# Reading a nanobody interface on a SiaC family protein

An aspartate juts from a helix of the target, a SiaC family regulatory phosphoprotein domain-containing protein from Bacteroidota, and a nanobody loop cradles it with backbone hydrogen bonds. We compare a ranked series of mutants of that nanobody, each made from the best design so far.

Target sequence: MTENLIIEGSGKTPTIKLYSETGSVEISGKSIPENSIGFYQPVYSWIDNYAAKPSTKTEIKIQLEYFNTSSSKCLLDIFRKFETIKKAGKSDIEVLWHYEADDEDMMEAGDDYNSLVDLTFRLIKI

Starting nanobody: QVQLVESGGGLVQAGGSLRLSCAASGFTSRIPIMAWYRQAPGKQRELVAAIGAFLITDYADFVKGRFTISRGNAKNTVYLQMNSLSVEDTAVYYCATYTGGIHSEGYAYWGQGTQVTVSS

Co-folded model of the target and the binder:
């Protein structure tokens, strides 16, 4: 149904890998795009299509070295879209939030998202 | 012991602005998520805005960009700047914090509330 979305990362934009058949979602690298809303728009569209018939399990891997303020809003919007899928009972959804052992800011960011949205987060030290 | 004290409420004309403050005490170190809720007469208490320790924010849809939540330098004070107020914003506004997330099981601590009244 929903085609896979794959965006290769750059020095300013993350790698995006979204697989509908397995429910595998990956956002990794750095997220400091000049136009965050424009960069993430294909991701929003993908999730909206995925929501019609999602995998029974969805695993969201987040492994960001850094993200700017505009990207933080885009990530919240992404999590809200998955929260809607979870609340509809359509998929078991888990966020795997990765952070480096010495990156307390990234760990705290994961805690903030976990506190703000009704999704299951696992904070994974790497 | 955790204590939350709200201030800044009052009477304001429609289109006006108010800034609410909430001072938290009794925390030992990291202050977790802090939030503003409101309750109008005859209605259920509803979330207005929330802010995390890393300053990630969330707003209710009805805010529509009119309100801004922020934290003070020591992160033990939270503010709600309310602009373009309308009569529908009339309510008691409560500051809250949680031992976990907003949606998780756990204790919530509430202030006593501050009245905001918007006249036409």
């Amino acid at each position: 149904m929903t085609e896979n979305l794959i965006i290769e990362g750059s020095g300013k934009t993350p790698t995006i890998k979204l697989y509908s058949e397995t429910g595998s979602v990956e956002i990794s690298g750095k997220s400091i795009p000049e136009n965050s809303i424009g960069f993430y728009q294909p991701v929003y569209s993908w999730i909206d299509n995925y929501a019609a018939k999602p995998s029974t399990k969805t695993e969201i891997k987040i492994q960001l070295e850094y993200f700017n303020t505009s990207s933080s809003k885009c990530l919240l919007d992404i999590f809200r879209k998955f929260e809607t899928i979870k609340k509809a009972g359509k998929s078991d959804i888990e966020v795997l939030w990765h952070y480096e052992a010495d990156d307390e800011d990234m760990m705290e960011a994961g805690d903030d998202y976990n506190s703000l949205v009704d999704l299951t987060f696992r904070l994974i030290k790497i | 012991q955790v204590q939350l004290v709200e201030s800044g409420g009052g009477l304001v004309q429609a289109g006006g602005s108010l800034r609410l403050s909430c001072a938290a005490s009794g925390f030992t170190s990291r202050i977790p998520i802090m939030a503003w809720y409101r309750q109008a007469p005859g209605k259920q208490r509803e979330l207005v805005a929330a802010i995390g320790a890393f300053l990630i924010t969330d707003y209710a849809d009805f805010v529509k960009g009119r309100f801004t939540i922020s934290r003070g330098n020591a992160k033990n004070t939270v503010y709600l700047q309310m602009n373009s107020l309308s009569v529908e914003d009339t309510a008691v506004y409560y500051c809250a914090t949680y031992t976990g997330g907003i949606h998780s099981e756990g204790y919530a601590y509430w202030g006593q509330g501050t009245q905001v009244t918007v006249s036409s």

All structures here are computed, and each replacement's effect is inferred from a prediction of the interface rather than measured. Numbering runs sequentially along each chain and follows no antibody scheme.

The aspartate is the target's Asp112, held by the backbone of the binder's Ala53, Phe54, Leu55 and Ile56 in CDR2. Further along that loop, Asp58 pairs with target Arg80. In CDR1, Ile33 rests on target Ser115 and Leu116, while Ile102 and His103 of CDR3 meet the target from Ser115 to Asp118, where its helix gives way to a loop.

## Along the Asp112 helix

Q: Does G52R, in CDR2, weaken the interaction between the binder and the target?

A: Yes, it is predicted to weaken it. The binder's Gly52 only grazes target Asp112, and with arginine there the complex has no reliable modelled arrangement. One inference is that a side chain has little room so close to the cradle. The starting design stays.

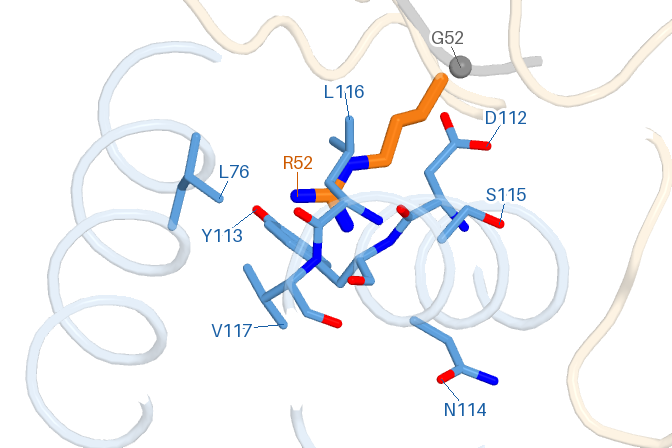
G52R is laid onto the earlier design's pose near target Asp112, Tyr113 and Leu116, with the old side chain gray, the new one orange and the target's residues blue. In every panel, a dashed line is a polar contact in that particular model; the description keeps to bonds found in a majority of the models.

Q: Does A53R, one position along, hurt binding?

A: No, it helps greatly in the prediction. The binder's Ala53 offers a backbone hydrogen bond to target Asp112. Arg53 keeps that bond and adds a salt bridge to target Asp111. A long, positive side chain suits this acidic stretch of helix, which probably explains the gain. A53R is carried forward.

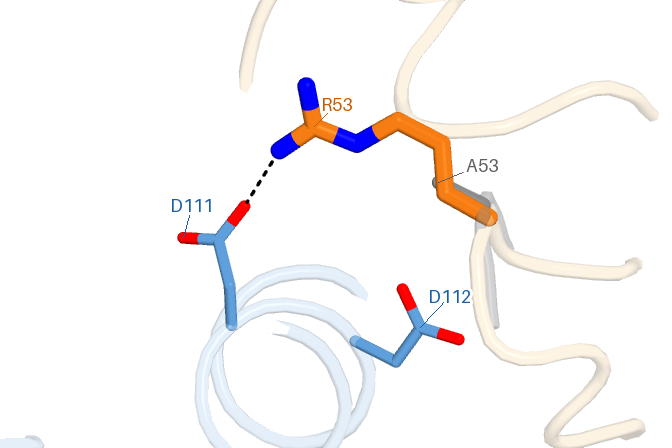
A53R is shown with target Asp111 and Asp112.

Q: Would H103R, in CDR3, tighten or loosen the grip on the target?

A: Loosen it, by a large predicted margin. The binder's His103 lies against target Val117 and Asp118, whereas arginine keeps only the Asp118 contact. You might expect a salt bridge with that aspartate, but none appears. Fit seems to matter more than charge here, and histidine stays.

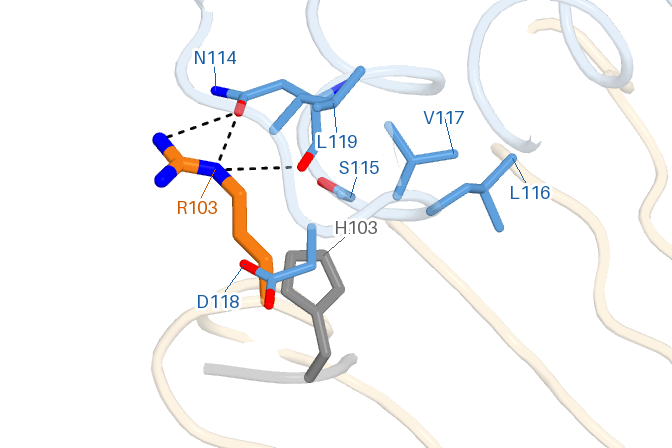
H103R is shown beside the target segment from Asn114 to Leu119.

## Around Leu116 and the neighbouring Arg80

Q: If D58N were made in CDR2, would you call the result a stronger or weaker binder?

A: Weaker, as modelled. The binder's Asp58 touches target Leu76 and forms a salt bridge with Arg80. Asparagine, similar in size but neutral, keeps Leu76 and gains both packing and a hydrogen bond to the backbone of target Leu116. Arg80 now pairs with the binder's Asp61. These new contacts apparently fail to repay the loss of the original pairing, and the mutant is set aside.

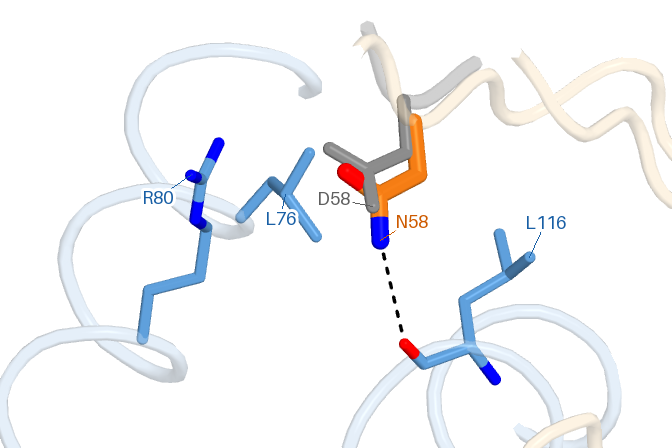
D58N is shown with target Leu76, Arg80 and Leu116.

Q: Is H103K deleterious to binding of the target?

A: Yes, it is predicted to be deleterious. Like histidine, lysine at this CDR3 position contacts target Val117 and Asp118, and it even adds a hydrogen bond to the backbone of target Asn114. The contacts do not explain the decline. His103 is retained.

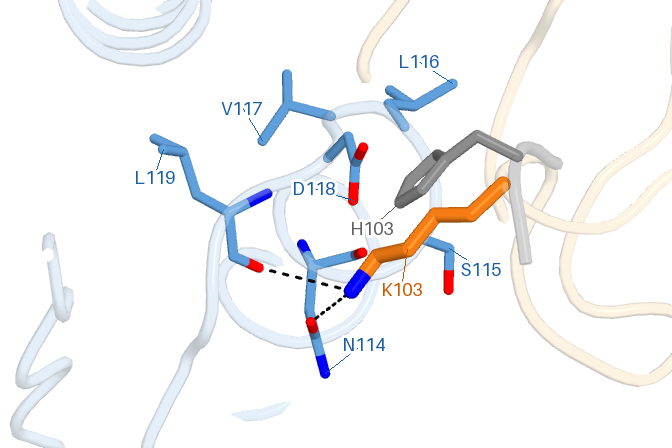
H103K is shown with target Asn114, Val117 and Asp118.

Q: Does G52Y weaken the interaction?

A: Yes, the computed interaction is far weaker. Glycine's glancing contact with target Asp112 gives way to a complex that cannot be placed with confidence. Tyrosine and arginine differ in chemistry but share bulk, which suggests crowding at this point in CDR2. Glycine stays.

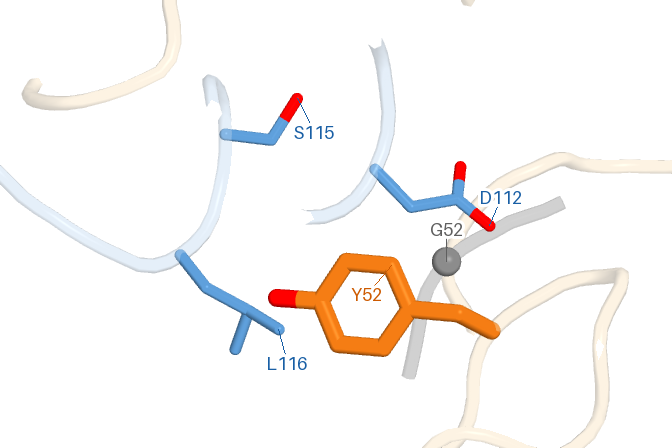
G52Y is shown with target Asp112, Ser115 and Leu116.

Q: Does G101D, in CDR3, hurt binding?

A: Yes, it hurts predicted binding badly. The binder's Gly101 just brushes target Ser115, and aspartate finds no stable partner. Over in CDR2, Leu55 and Ile56 lose their backbone hydrogen bonds to target Asp112. The added side chain may distort CDR3, or its charge may be repelled by the acidic helix, shifting the binder. The replacement is dropped.

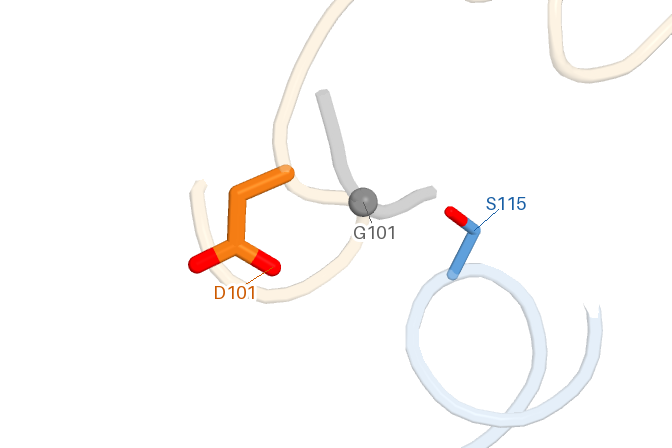
G101D is shown with target Ser115.

Q: Would H103I tighten or loosen the grip?

A: Loosen it sharply, the prediction says. Isoleucine trades histidine's contacts with target Val117 and Asp118 for packing against Leu116 and a backbone-to-backbone hydrogen bond with Ser115. The binder's Ile102 loses those very contacts and moves onto target Asp118. The neighbours have in effect swapped roles, suggesting that a branched aliphatic residue seats CDR3 less favorably. Histidine remains.

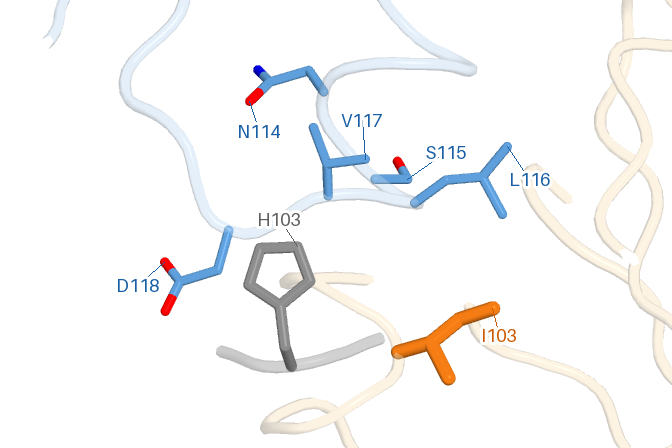
H103I is shown beside the target segment from Asn114 to Asp118.

Q: If D58Y were made, would you expect a stronger or weaker binder?

A: A weaker one is predicted. Tyrosine leans on target Arg80 and Leu116 but gives up aspartate's salt bridge and its contact with target Leu76. The binder's Asp61 again pairs with Arg80. In this design, aromatic packing appears to be an incomplete substitute, so Asp58 stays.

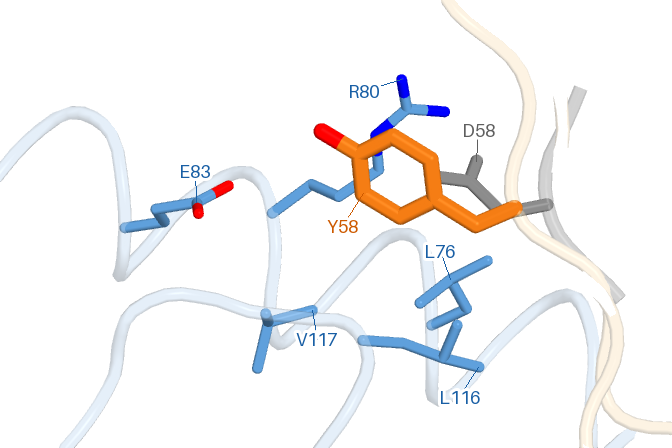
D58Y is shown with target Leu76, Arg80, Glu83 and Leu116.

Q: Is D58G deleterious to binding?

A: Yes, severely so in the prediction, which yields no trustworthy arrangement of the complex. Glycine has no side chain to reach target Leu76 or Arg80, and it makes the backbone more flexible. Asparagine and tyrosine at least offer packing, which may be why they cost less. This mutant is also set aside.

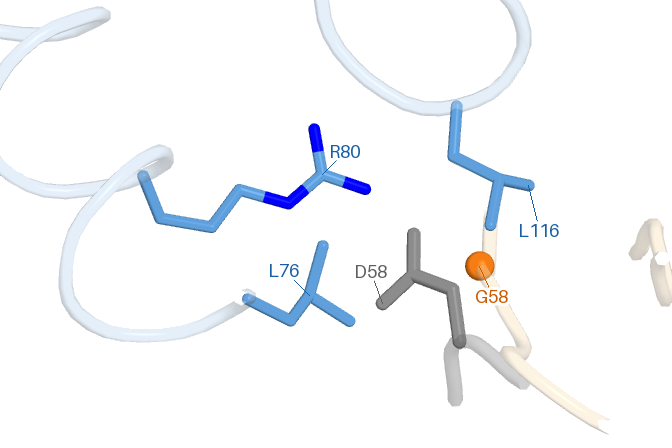
D58G is shown with target Leu76, Arg80 and Leu116.

## The acidic stretch from Asp105 to Asp112

Q: Does P32K, in CDR1, weaken the interaction?

A: No, the modelled interaction tightens. The binder's Pro32 scarcely reaches target Asp112, while Lys32 forms a salt bridge with target Asp111. The binder's Arg53 loses its own bridge to Asp111, so the pairing changes hands and cannot by itself explain the gain. Extra positive charge near the acidic helix may help, as may release from proline's backbone constraint. P32K joins A53R in the best design so far.

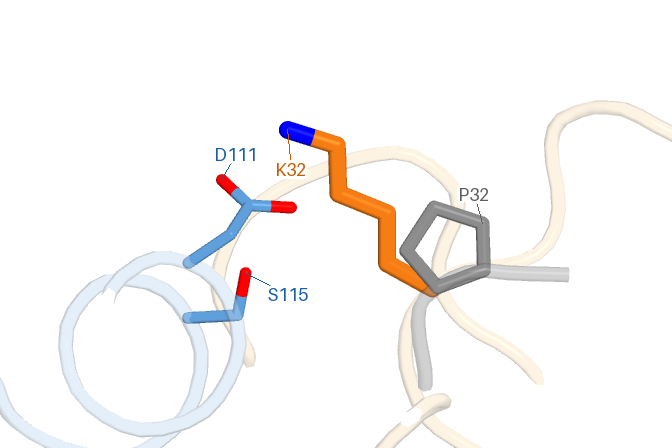
P32K is shown with target Asp111 and Ser115.

Q: Does F54K, in CDR2, hurt binding?

A: Yes, it is expected to hurt. The binder's Phe54 lies across target Asp105, Glu108 and Ala109, with its backbone bonded to Asp112. Lysine preserves these contacts and adds a salt bridge to Asp105, but the binder's Ile56 loses touch with target Phe67. A broad, rigid ring may seat the loop better than a flexible chain does, even among acidic residues. Phenylalanine is kept.

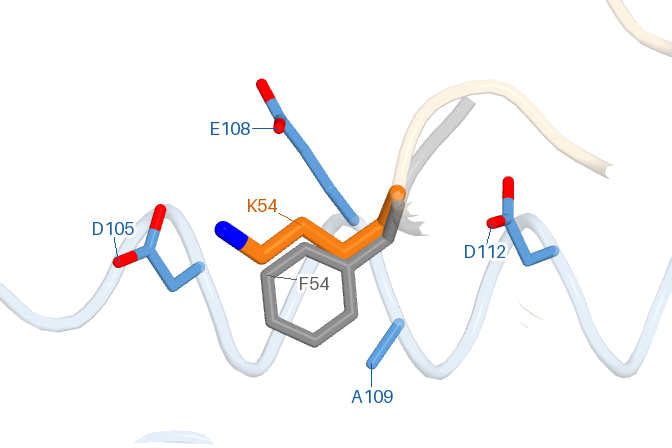
F54K is shown with target Asp105, Glu108, Ala109 and Asp112.

## The cradle and its flanks

Q: With Lys32 now in the binder, would D58Y tighten or loosen the grip?

A: Neither, likely: predicted binding is about the same. As before, tyrosine exchanges the contact with target Leu76 and the Arg80 salt bridge for packing against Arg80 and Leu116, while the binder's Asp61 takes over the pairing. These contacts do not explain why the earlier penalty disappears, but the comparison shows that a replacement's effect can depend on the rest of the sequence. With no gain, Asp58 stays.

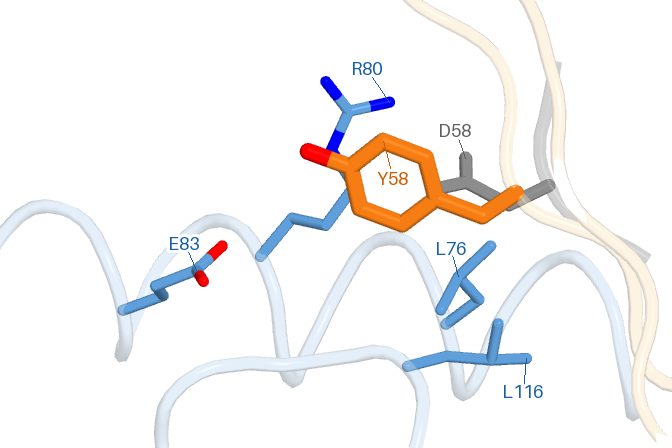
D58Y is shown among target Leu76, Arg80, Glu83 and Leu116.

Q: If H103M were made, would you call the result a stronger or weaker binder?

A: Weaker, by prediction. In the best design so far, His103 hydrogen-bonds to the backbone of target Leu116 and rests against Val117 and Asp118. Methionine retains only Asp118, and the binder's Ile56 loses its contact with target Phe67. Taken with arginine, lysine and isoleucine, this suggests that a compact, polar ring fits the end of the helix particularly well. His103 is kept.

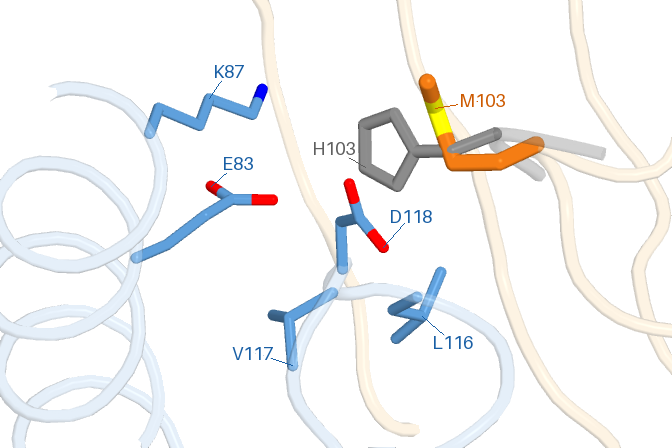
H103M is shown with target Leu116, Val117 and Asp118.

Q: Is G52N deleterious to binding?

A: Yes, the computed penalty is large. Where glycine lightly touches target Asp112, asparagine leaves the binder without a dependable placement. It is smaller than arginine or tyrosine, so the position may lack room for even a modest side chain, or may need a backbone shape that glycine adopts most easily. Gly52 remains.

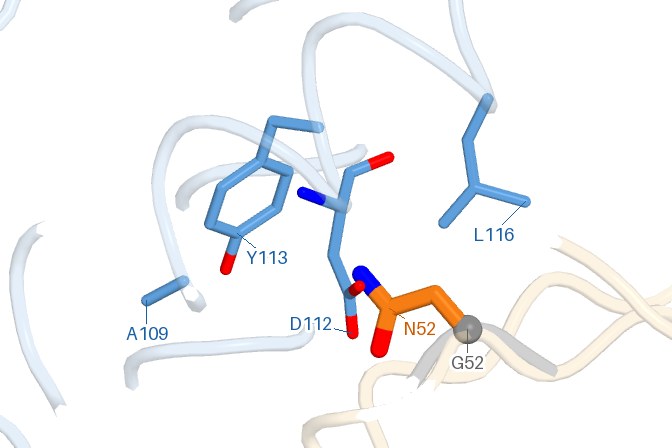
G52N is laid onto the earlier design's pose near target Ala109, Asp112, Tyr113 and Leu116.

Q: Does Y59E, in CDR2, weaken the interaction?

A: No, the predicted interaction is essentially unaffected. The binder's Tyr59 has no consistent contact with the target, and glutamate only skims target Lys73. The charges are complementary, but so marginal an encounter probably contributes little. The replacement is not carried forward.

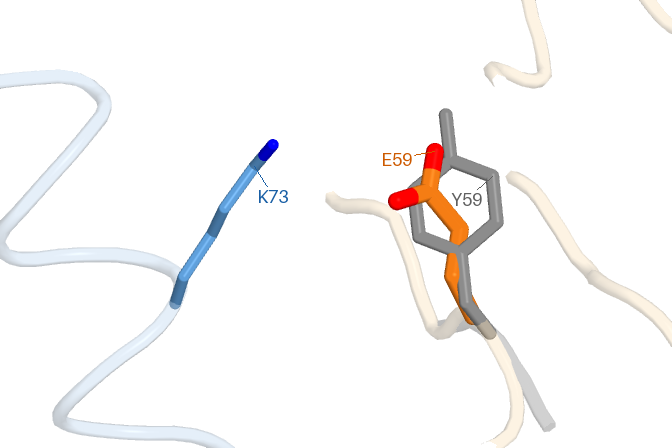
Y59E is shown with target Lys73.

Q: Does L55G, within the CDR2 cradle, hurt binding?

A: No, it is predicted to help. The binder's Leu55 bonds to target Asp112 through its backbone, and glycine does the same, so the contacts offer no explanation. Glycine may let the loop turn around the aspartate with less strain. L55G is carried forward.

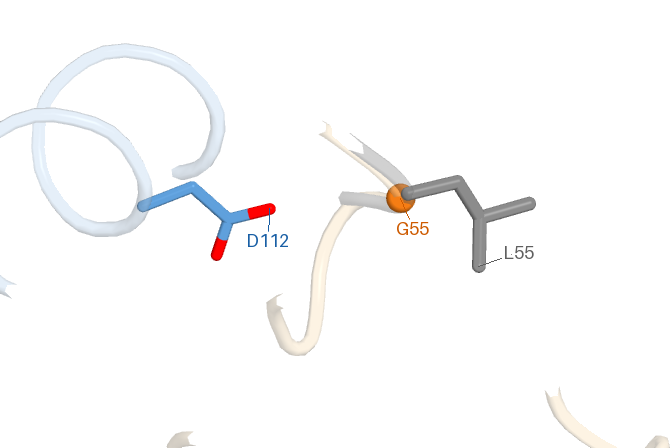
L55G is shown with target Asp112.

## The interface as a whole

The best design overall is P32K+A53R+L55G. It is predicted to bind far better than the starting nanobody, and its interface is modelled with confidence.

Final nanobody: QVQLVESGGGLVQAGGSLRLSCAASGFTSRIKIMAWYRQAPGKQRELVAAIGRFGITDYADFVKGRFTISRGNAKNTVYLQMNSLSVEDTAVYYCATYTGGIHSEGYAYWGQGTQVTVSS

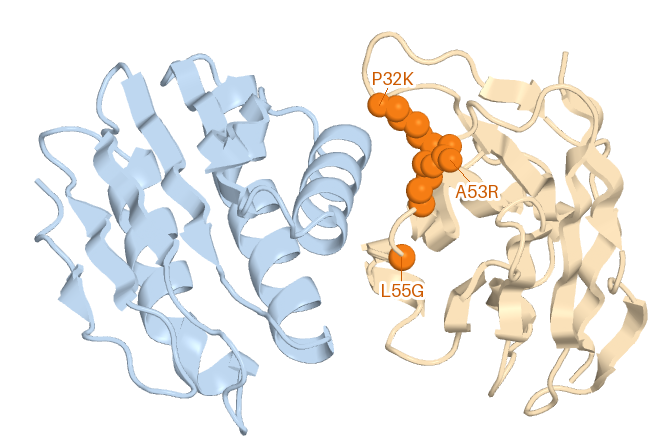
The whole final complex is shown with the target pale blue, the binder pale orange and the side chains that differ from the start as orange spheres.

The predictions favor a binder that holds target Asp112 with the backbone of positions 53 to 56. Around that cradle they prefer glycine at 52 and 55 and the ring of Phe54 against the helix. They also favor long, positive side chains at binder positions 32 and 53, near target Asp111, although only Lys32 makes that salt bridge in the final design.

The binder's Ile33, Ile56 and Ile102 supply hydrophobic packing around target Leu116, with Ile56 also reaching target Phe67 and Tyr113, and Ile102 bonding backbone to backbone with target Ser115. No mutant tests alternatives to these isoleucines. On the flanks, the predictions favor histidine at binder position 103, against target Leu116 to Asp118, and aspartate at 58, opposite target Arg80, though tyrosine matches it once Lys32 is present.

They disfavor adding a side chain at binder position 52, removing the one at 58 or turning it into an amide, putting aspartate at 101, and exchanging the rings at 54 and 103 for open-chain side chains. Acidic as this site is, added positive charge is predicted to help only at particular positions, apparently those where it leaves the fit of the loops intact.